Side-chain changes in an antibody Fv against a Flammeovirga FeS cluster biogenesis domain-containing protein

The surface that this antibody covered on its target, an FeS cluster biogenesis domain-containing protein from Flammeovirga, had two characters. Strands bearing many hydrophobic side chains lay under the heavy chain, while neighbouring loops rich in acidic residues met both the heavy and light chains.

Target sequence: MLDLKENILDKLAGLYSGKLFKVVDDFKYEVDAQTSITVDEMNNLRLEIIMDGCESGETMPLATKEVGSDMFEVCYNDREESLEGKVDLLNRMLSFKVESPRSGETQFVGCI

Starting Fv: VH: QITLKESGPTLVKPTQTLTLTCTVSGFSVKYHDIHWIRQPPGKALEWLGVIPVFGPITYNAAFMSRLTITKDNSKNQVVLTMNNMDPVDTATYYCARQFSLQIRFDYWGQGTLVTVSS VL: DIQMTQSPSSLSASVGDRVTITCKASQDVGKYLAWYQQKPGKAPKLLIYDATKRATGVPDRFSGSGYGTDFTFTISSLQPEDIATYFCQQYYSSPITFGQGTKLEIK

Predicted starting complex, target first:
């Protein structure tokens, strides 16, 4: 018998493969990337963007909220950075945007 | 093992153009931002510019009229070109790899001293 | 441009001493500050990032603190191999700027 919370965390976790991109002066710049969502030992979700297979060890804790049938919002905020995103469990997709004062907006779209 | 190495002339005459090549090993310039930074003798490090994985090339405004940064992914090289050299441009020139998405540098080349004099 | 001012410009200390170097930014840079070690004839090495976090493989005796405009770098117990020049760097806004450095010597 599975705990509902543990089942949902396992479904959200994974290695999403896709594109990291931004738009500057009407030009779209993108690179292949992966986003790893893991469950830490305190049952919190952690997000890491991975490029060139290089893990930095810098993770963002994610808050989650169910917002529809098989749809979850994910977010992170601190004094300098914010992340807003969605996980679509039906289509196995993750999308998010990260904003910071230093670098502006960067977006990711990927799937399992 | 990750390495960066600057190569090019060590002596340049005033008004000439400096060309330095950063050759990297152990990672790909396709997936990592490469910066150029210099250090005049006895002075603070000065950031010159960056050629990013994605986004536009960015130059320090103080030098931007004289700088061009290019890269060749197949050779794993980044090239700095600086026009109209002056004796005040005498410095050790470094290339450096950006750590993750933040502009801080986990690996640097050993640097090359470029002297600008008659 | 954001100016980074370090204090002191040079420092002599004995093995085992606690060493403190400060860095002041002319504008608020939040957490976006790094510390580097540069030994004579060698490339700089990243020690501290995001003001307080040690880079991989950096000994526990090195630490950083601060936020905004006032930052401190500390060596809790100075070792002979710590002879170097130490620099701060802000990465809040372009252009990237560095402190003038602090030369650390052993008595």
């Amino acid at each position: 018998m599975l705990d509902l919370k543990e089942n949902i965390l396992d479904k959200l976790a994974g290695l999403y493969s896709g594109k990291l991109f931004k738009v500057v002066d009407d030009f779209k710049y993108e690179v292949d990337a992966q986003t790893s969502i893991t469950v830490d030992e305190m049952n919190n979700l952690r997000l890491e963007i991975i490029m060139d297979g290089c893990e930095s060890g810098e993770t963002m804790p994610l808050a989650t909220k169910e917002v529809g049938s098989d749809m979850f919002e994910v977010c992170y905020n601190d004094r300098e950075e914010s992340l807003e995103g969605k996980v679509d469990l039906l289509n196995r997709m993750l999308s998010f945007k990260v904003e910071s004062p230093r670098s502006g907006e960067t977006q990711f779209v990927g799937c399992i | 093992q990750i390495t960066l190495k600057e190569s090019g002339p060590t002596l340049v005459k005033p008004t000439q153009t400096l060309t330095l090549t950063c050759t990297v090993s152990g990672f790909s310039v396709k997936y990592h931002d490469i910066h150029w930074i210099r250090q005049p003798p006895g002075k603070a490090l000065e950031w010159l510019g960056v050629i990013p994985v994605f986004g536009p090339i960015t130059y320090n405004a103080a030098f931007m009229s004289r700088l061009t940064i290019t890269k060749d992914n197949s050779k794993n090289q980044v090239v700095l070109t600086m026009n109209n050299m002056d004796p005040v441009d005498t410095a050790t020139y470094y290339c450096a790899r950006q750590f993750s998405l933040q502009i801080r540098f986990d690996y640097w080349g050993q640097g090359t001293l470029v002297t600008v004099s008659s | 441009d954001i100016q980074m001012t370090q204090s002191p410009s040079s420092l002599s200390a004995s093995v085992g001493d606690r060493v403190t170097i400060t860095c002041k930014a002319s504008q608020d840079v939040g957490k976006y500050l790094a510390w580097y070690q540069q030994k004579p004839g060698k490339a700089p090495k990243l020690l501290i990032y995001d003001a307080t976090k040690r880079a991989t493989g950096v000994p526990d005796r090195f630490s950083g603190s601060g936020y905004g405009t006032d930052f401190t770098f500390t060596i809790s117990s100075l070792q002979p191999e710590d002879i170097a020049t130490y620099f701060c760097q802000q990465y809040y806004s372009s252009p990237i700027t560095f402190g003038q450095g602090t030369k650390l010597e052993i008595k």

All structures here were predicted, and every binding outcome was computed from them rather than measured. Antibody residues carry the prefix H: (heavy) or L: (light) and are numbered sequentially along each chain; target residues have no prefix. Each change was made on the reference, meaning the best design so far, and judged against it.

1. H:G55Y put an aromatic ring on a CDR-H2 glycine that only grazed Tyr29. Predicted affinity held about level, and the starting design remained the reference. The tyrosine lay against Lys22 and Tyr29, but contacts elsewhere were both gained and lost, which may have left no net benefit.

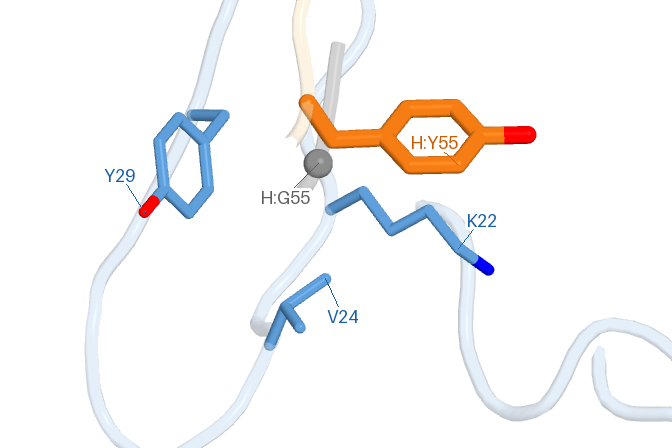
H:G55Y with Lys22, Val24 and Tyr29, showing the old side chain in gray, the new in orange and target residues in blue. Here and below, any dashes link polar atoms that lie close in one sampled model; a bond that most other predictions lack is treated as absent in the text.

2. H:P56I replaced the next residue, a proline resting on Val24. Predicted affinity fell, and the change was dropped. The variant could not be placed reliably on the target, so contacts offer no explanation, although proline's ring may have helped hold CDR-H2 in shape.

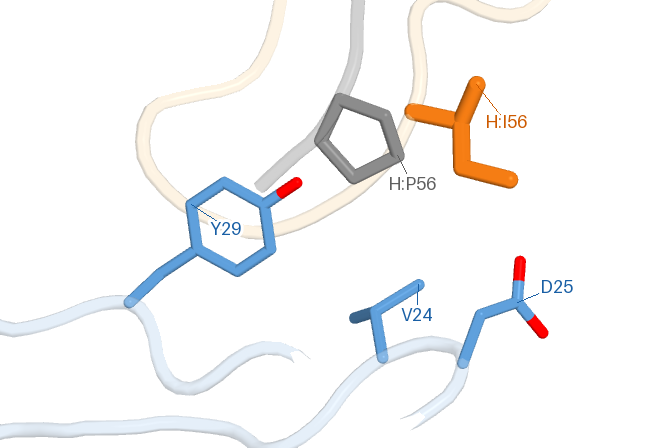
H:P56I with target Val24, Asp25 and Tyr29.

3. In CDR-H3, H:L101Q made a polar residue of a leucine that lightly touched Ile49 and Arg102. With a fall in predicted affinity, leucine stayed. No dependable pose emerged; possibly an amide was poorly suited to the greasy surroundings of Ile49.

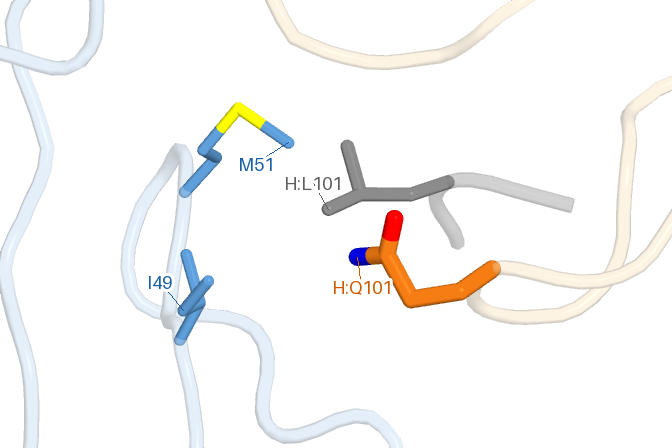
H:L101Q with target Ile49 and Met51.

4. L:Y32H shrank a CDR-L1 tyrosine that leaned on Glu80 and hydrogen-bonded to Glu81. Predicted affinity fell steeply, and the reference stood. The new geometry was uncertain, but the shorter histidine probably could not provide both the packing of tyrosine's ring and the reach of its hydroxyl.

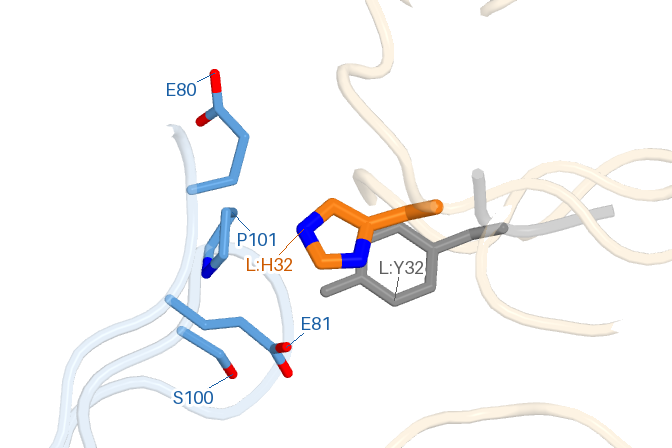
L:Y32H with target Glu80, Glu81, Ser100 and Pro101.

5. L:K31N exchanged the adjacent lysine, salt-bridged to Asp78, for asparagine. The result was a large fall in predicted affinity, so lysine was retained. The modelled complex was too uncertain to read, though a short, neutral side chain would be expected to complement this acidic loop less well.

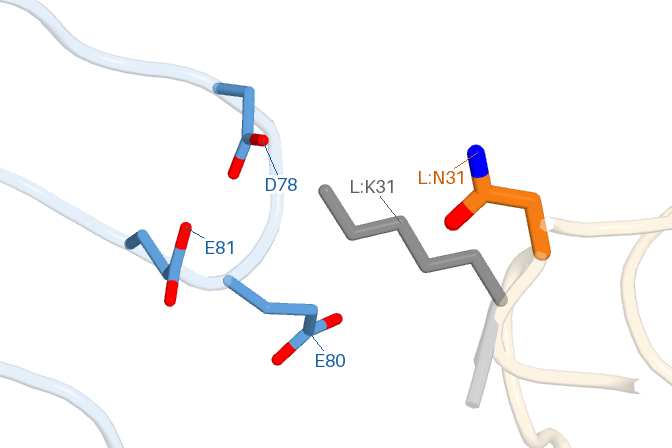
L:K31N with target Asp78, Glu80 and Glu81.

6. H:F54L altered the CDR-H2 phenylalanine that spread over Leu20, Lys22, Tyr29, Val31 and Thr106 on the strands. Predicted affinity rose sharply, and this variant became the reference. Leucine kept Leu20, Tyr29 and Val31, added Glu30, and released Lys22 and Thr106. Across the interface, L:Lys31 gained contact with Glu80 and L:Tyr67 lost its hydrogen bond to Arg79. A compact aliphatic group likely fitted this patch better than a broad, flat ring: shape can matter more than hydrophobic bulk.

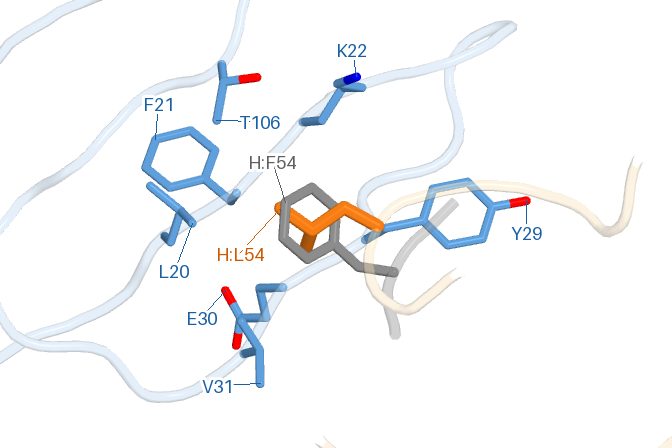
H:F54L with target Leu20, Phe21, Lys22, Tyr29, Glu30, Val31 and Thr106.

7. H:G55I placed isoleucine at the glycine that skimmed Tyr29. Predicted affinity fell, and glycine was kept. Isoleucine reached Lys22 and L:Tyr49 gained contact with Glu58, so lost packing was not the explanation. Unlike the tyrosine tolerated earlier, isoleucine branches right beside the backbone, which may have strained the loop.

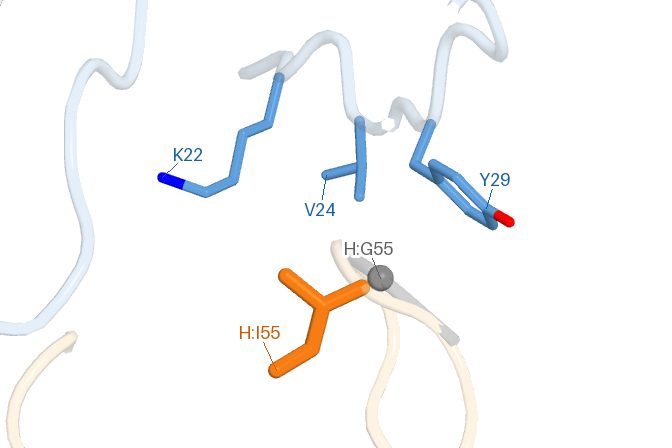
H:G55I with target Lys22, Val24 and Tyr29.

8. H:I103M substituted methionine for a CDR-H3 isoleucine pressed against Arg102. A rise in predicted affinity made this the reference, with H:F54L carried along. Methionine only brushed Arg102, but packing appeared between H:Leu54 and Phe21, L:Lys31 and Glu81, and L:Tyr49 and Glu58. An unbranched side chain may have let the wider interface settle more comfortably.

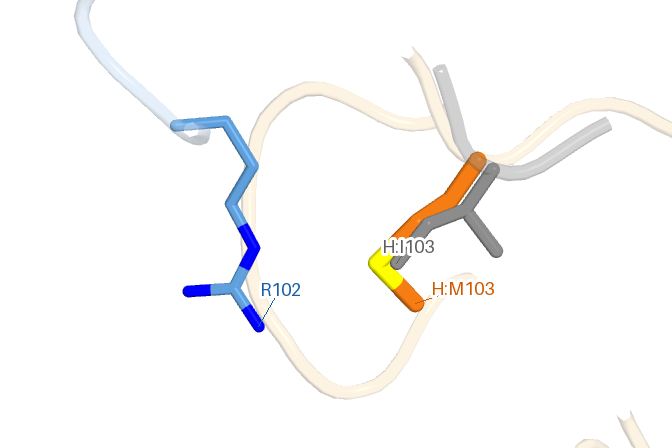
H:I103M with target Arg102.

9. H:M103S trimmed that methionine, in faint contact with Arg102, to serine. Predicted affinity was essentially unchanged, and methionine stayed. Serine hydrogen-bonded to Arg102, while H:Leu54 lost Phe21. That such different residues did equally well suggests that being free of isoleucine's branched bulk mattered more than any particular contact.

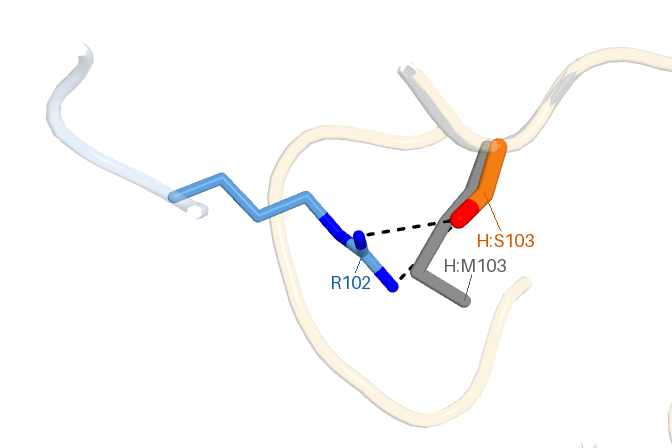
H:M103S with target Arg102.

10. H:G55P introduced proline where glycine lay at the edge of Tyr29. Predicted affinity fell a long way, and the change was discarded. Proline met Tyr29 and made a backbone hydrogen bond to Lys22, and other heavy-chain contacts formed, but H:Pro56 came away from Val24 and Tyr29. Proline restricts the backbone even more than isoleucine, so the results at this position together point to a need for conformational freedom.

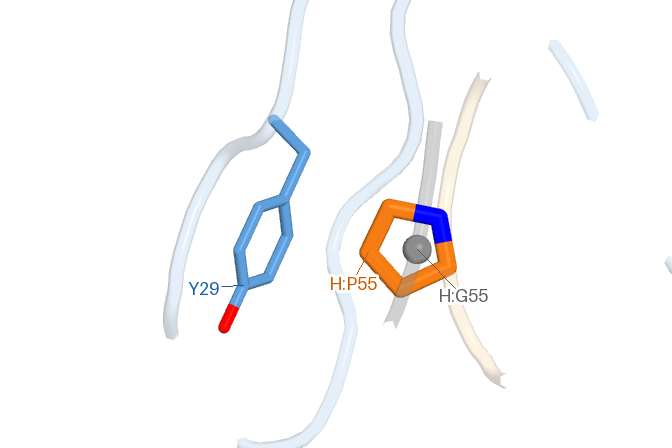
H:G55P with target Tyr29.

11. In CDR-L3, L:S94R replaced a serine that just reached Arg102. The reference was kept, because predicted affinity fell. The new arginine brought its positive charge close to that of Arg102, and L:Lys31 lost its backbone hydrogen bond to Glu80 and its contact with Glu81. Repulsion, added bulk or both could have been responsible.

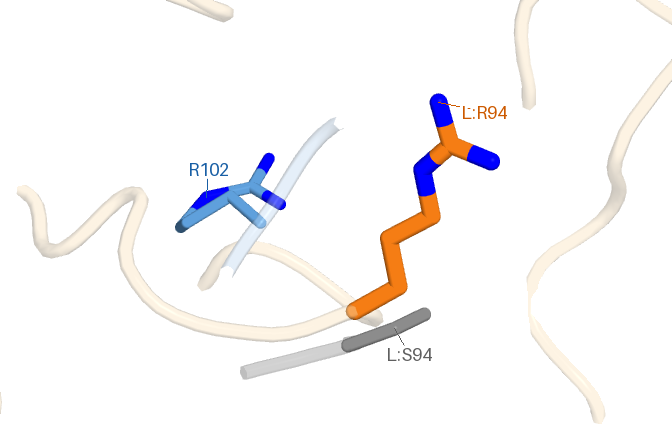
L:S94R with target Arg102.

12. L:T56Y enlarged a CDR-L2 threonine that made glancing contact with Gly57. Predicted affinity stayed much the same, and the change was not adopted. Tyrosine found no lasting partner on the target, suggesting that this position lay outside the working interface.

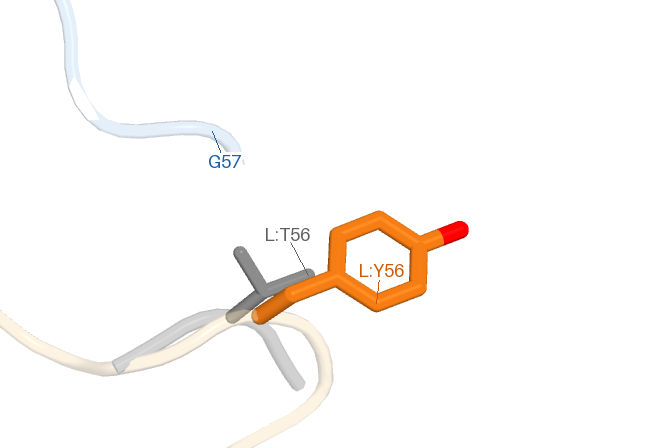
L:T56Y with target Gly57.

13. L:S94W put tryptophan at the serine bordering Arg102. Predicted affinity fell, leaving serine in place. The large ring scarcely met Arg102, and although H:His32 gained Cys54, H:Leu54 lost Phe21 and L:Lys31 lost its backbone hydrogen bond to Glu80. Both losses had also accompanied arginine, so size seems a likelier shared cause than charge.

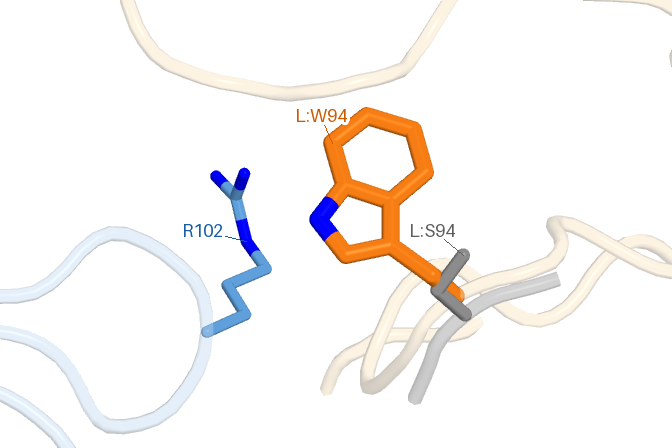
L:S94W with target Arg102.

14. H:L54F restored phenylalanine where leucine now touched Leu20, Phe21, Tyr29, Glu30 and Val31. Predicted affinity fell heavily, and leucine remained. The ring regained Lys22 and Thr106 but gave up Phe21 and Glu30, and H:Pro56 lost Tyr29. This mirrored trial 6, supporting a better fit for leucine with either isoleucine or methionine at H:103.

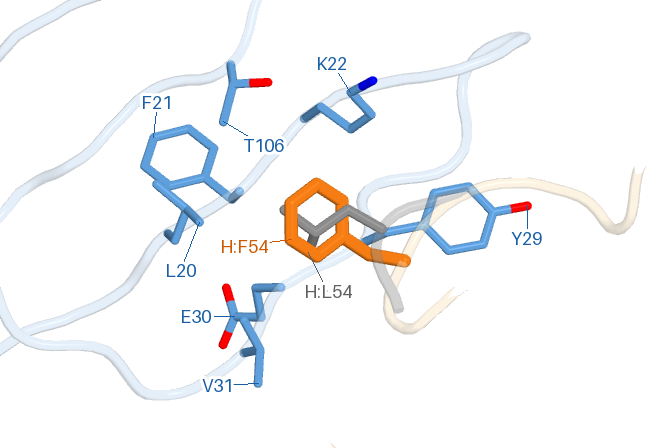
H:L54F with target Leu20, Phe21, Lys22, Tyr29, Glu30, Val31 and Thr106.

15. H:S100V put valine in place of a CDR-H3 serine that sat against Glu58 and hydrogen-bonded to it. Predicted affinity rose, and the variant became the reference. Valine instead contacted Leu20 and Met51, and its neighbour H:Phe99 gained Ile49, Met51 and Cys54. This hydrophobic cluster probably outweighed the losses, which included serine's hydrogen bond and a backbone hydrogen bond between H:Ser28 and Asp52.

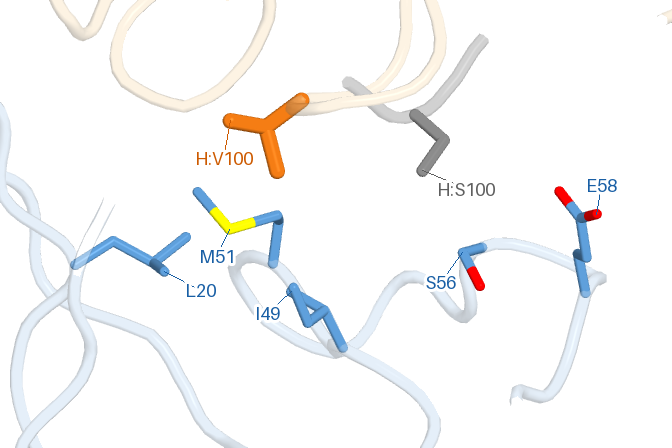
H:S100V with target Leu20, Ile49, Met51, Ser56 and Glu58.

The best design overall combined H:F54L, H:I103M and H:S100V. Its predicted affinity was far above that of the start, and its interface was modelled with confidence.

Final Fv: VH: QITLKESGPTLVKPTQTLTLTCTVSGFSVKYHDIHWIRQPPGKALEWLGVIPVLGPITYNAAFMSRLTITKDNSKNQVVLTMNNMDPVDTATYYCARQFVLQMRFDYWGQGTLVTVSS VL: DIQMTQSPSSLSASVGDRVTITCKASQDVGKYLAWYQQKPGKAPKLLIYDATKRATGVPDRFSGSGYGTDFTFTISSLQPEDIATYFCQQYYSSPITFGQGTKLEIK

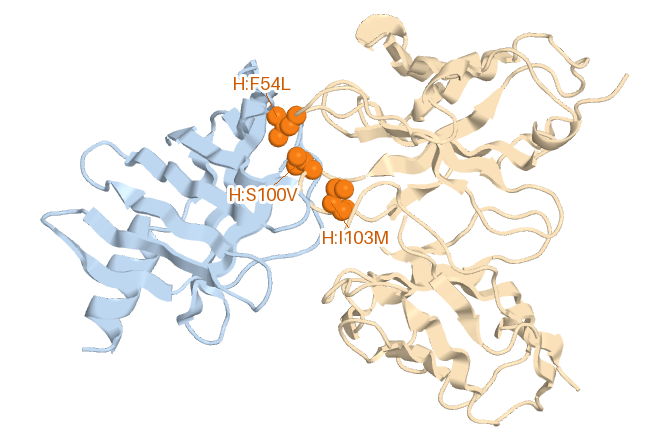
The whole final complex, with the target in pale blue, the antibody in pale orange and side chains that differ from the start as orange spheres.

Over the strands and nearby Met51, the predictions favored closely fitting hydrophobic side chains. H:Leu54 covered Leu20, Tyr29 and Val31, H:Pro56 rested on Val24 and Tyr29, and H:Phe99 and H:Val100 gathered around Met51. H:Leu101, finally against Thr106, was preferred to glutamine. Beside Arg102, methionine or serine served better than isoleucine at H:103.

At the acidic loops, the predictions favored positive charge and hydrogen-bond donors with reach, especially L:Lys31, salt-bridged to Asp78 and Glu81, and L:Tyr32, hydrogen-bonded to Glu81. In the final model H:Arg104 and L:Lys53 also formed salt bridges with Glu58, and H:Gln102 hydrogen-bonded to it, although no trial tested these positions.

The predictions argued against phenylalanine at H:54, backbone-restricting residues at H:55, isoleucine at H:56, shorter replacements for L:Lys31 or L:Tyr32, and large side chains at L:94. Extra contacts alone were a poor guide, since several variants gained them with no rise in predicted affinity.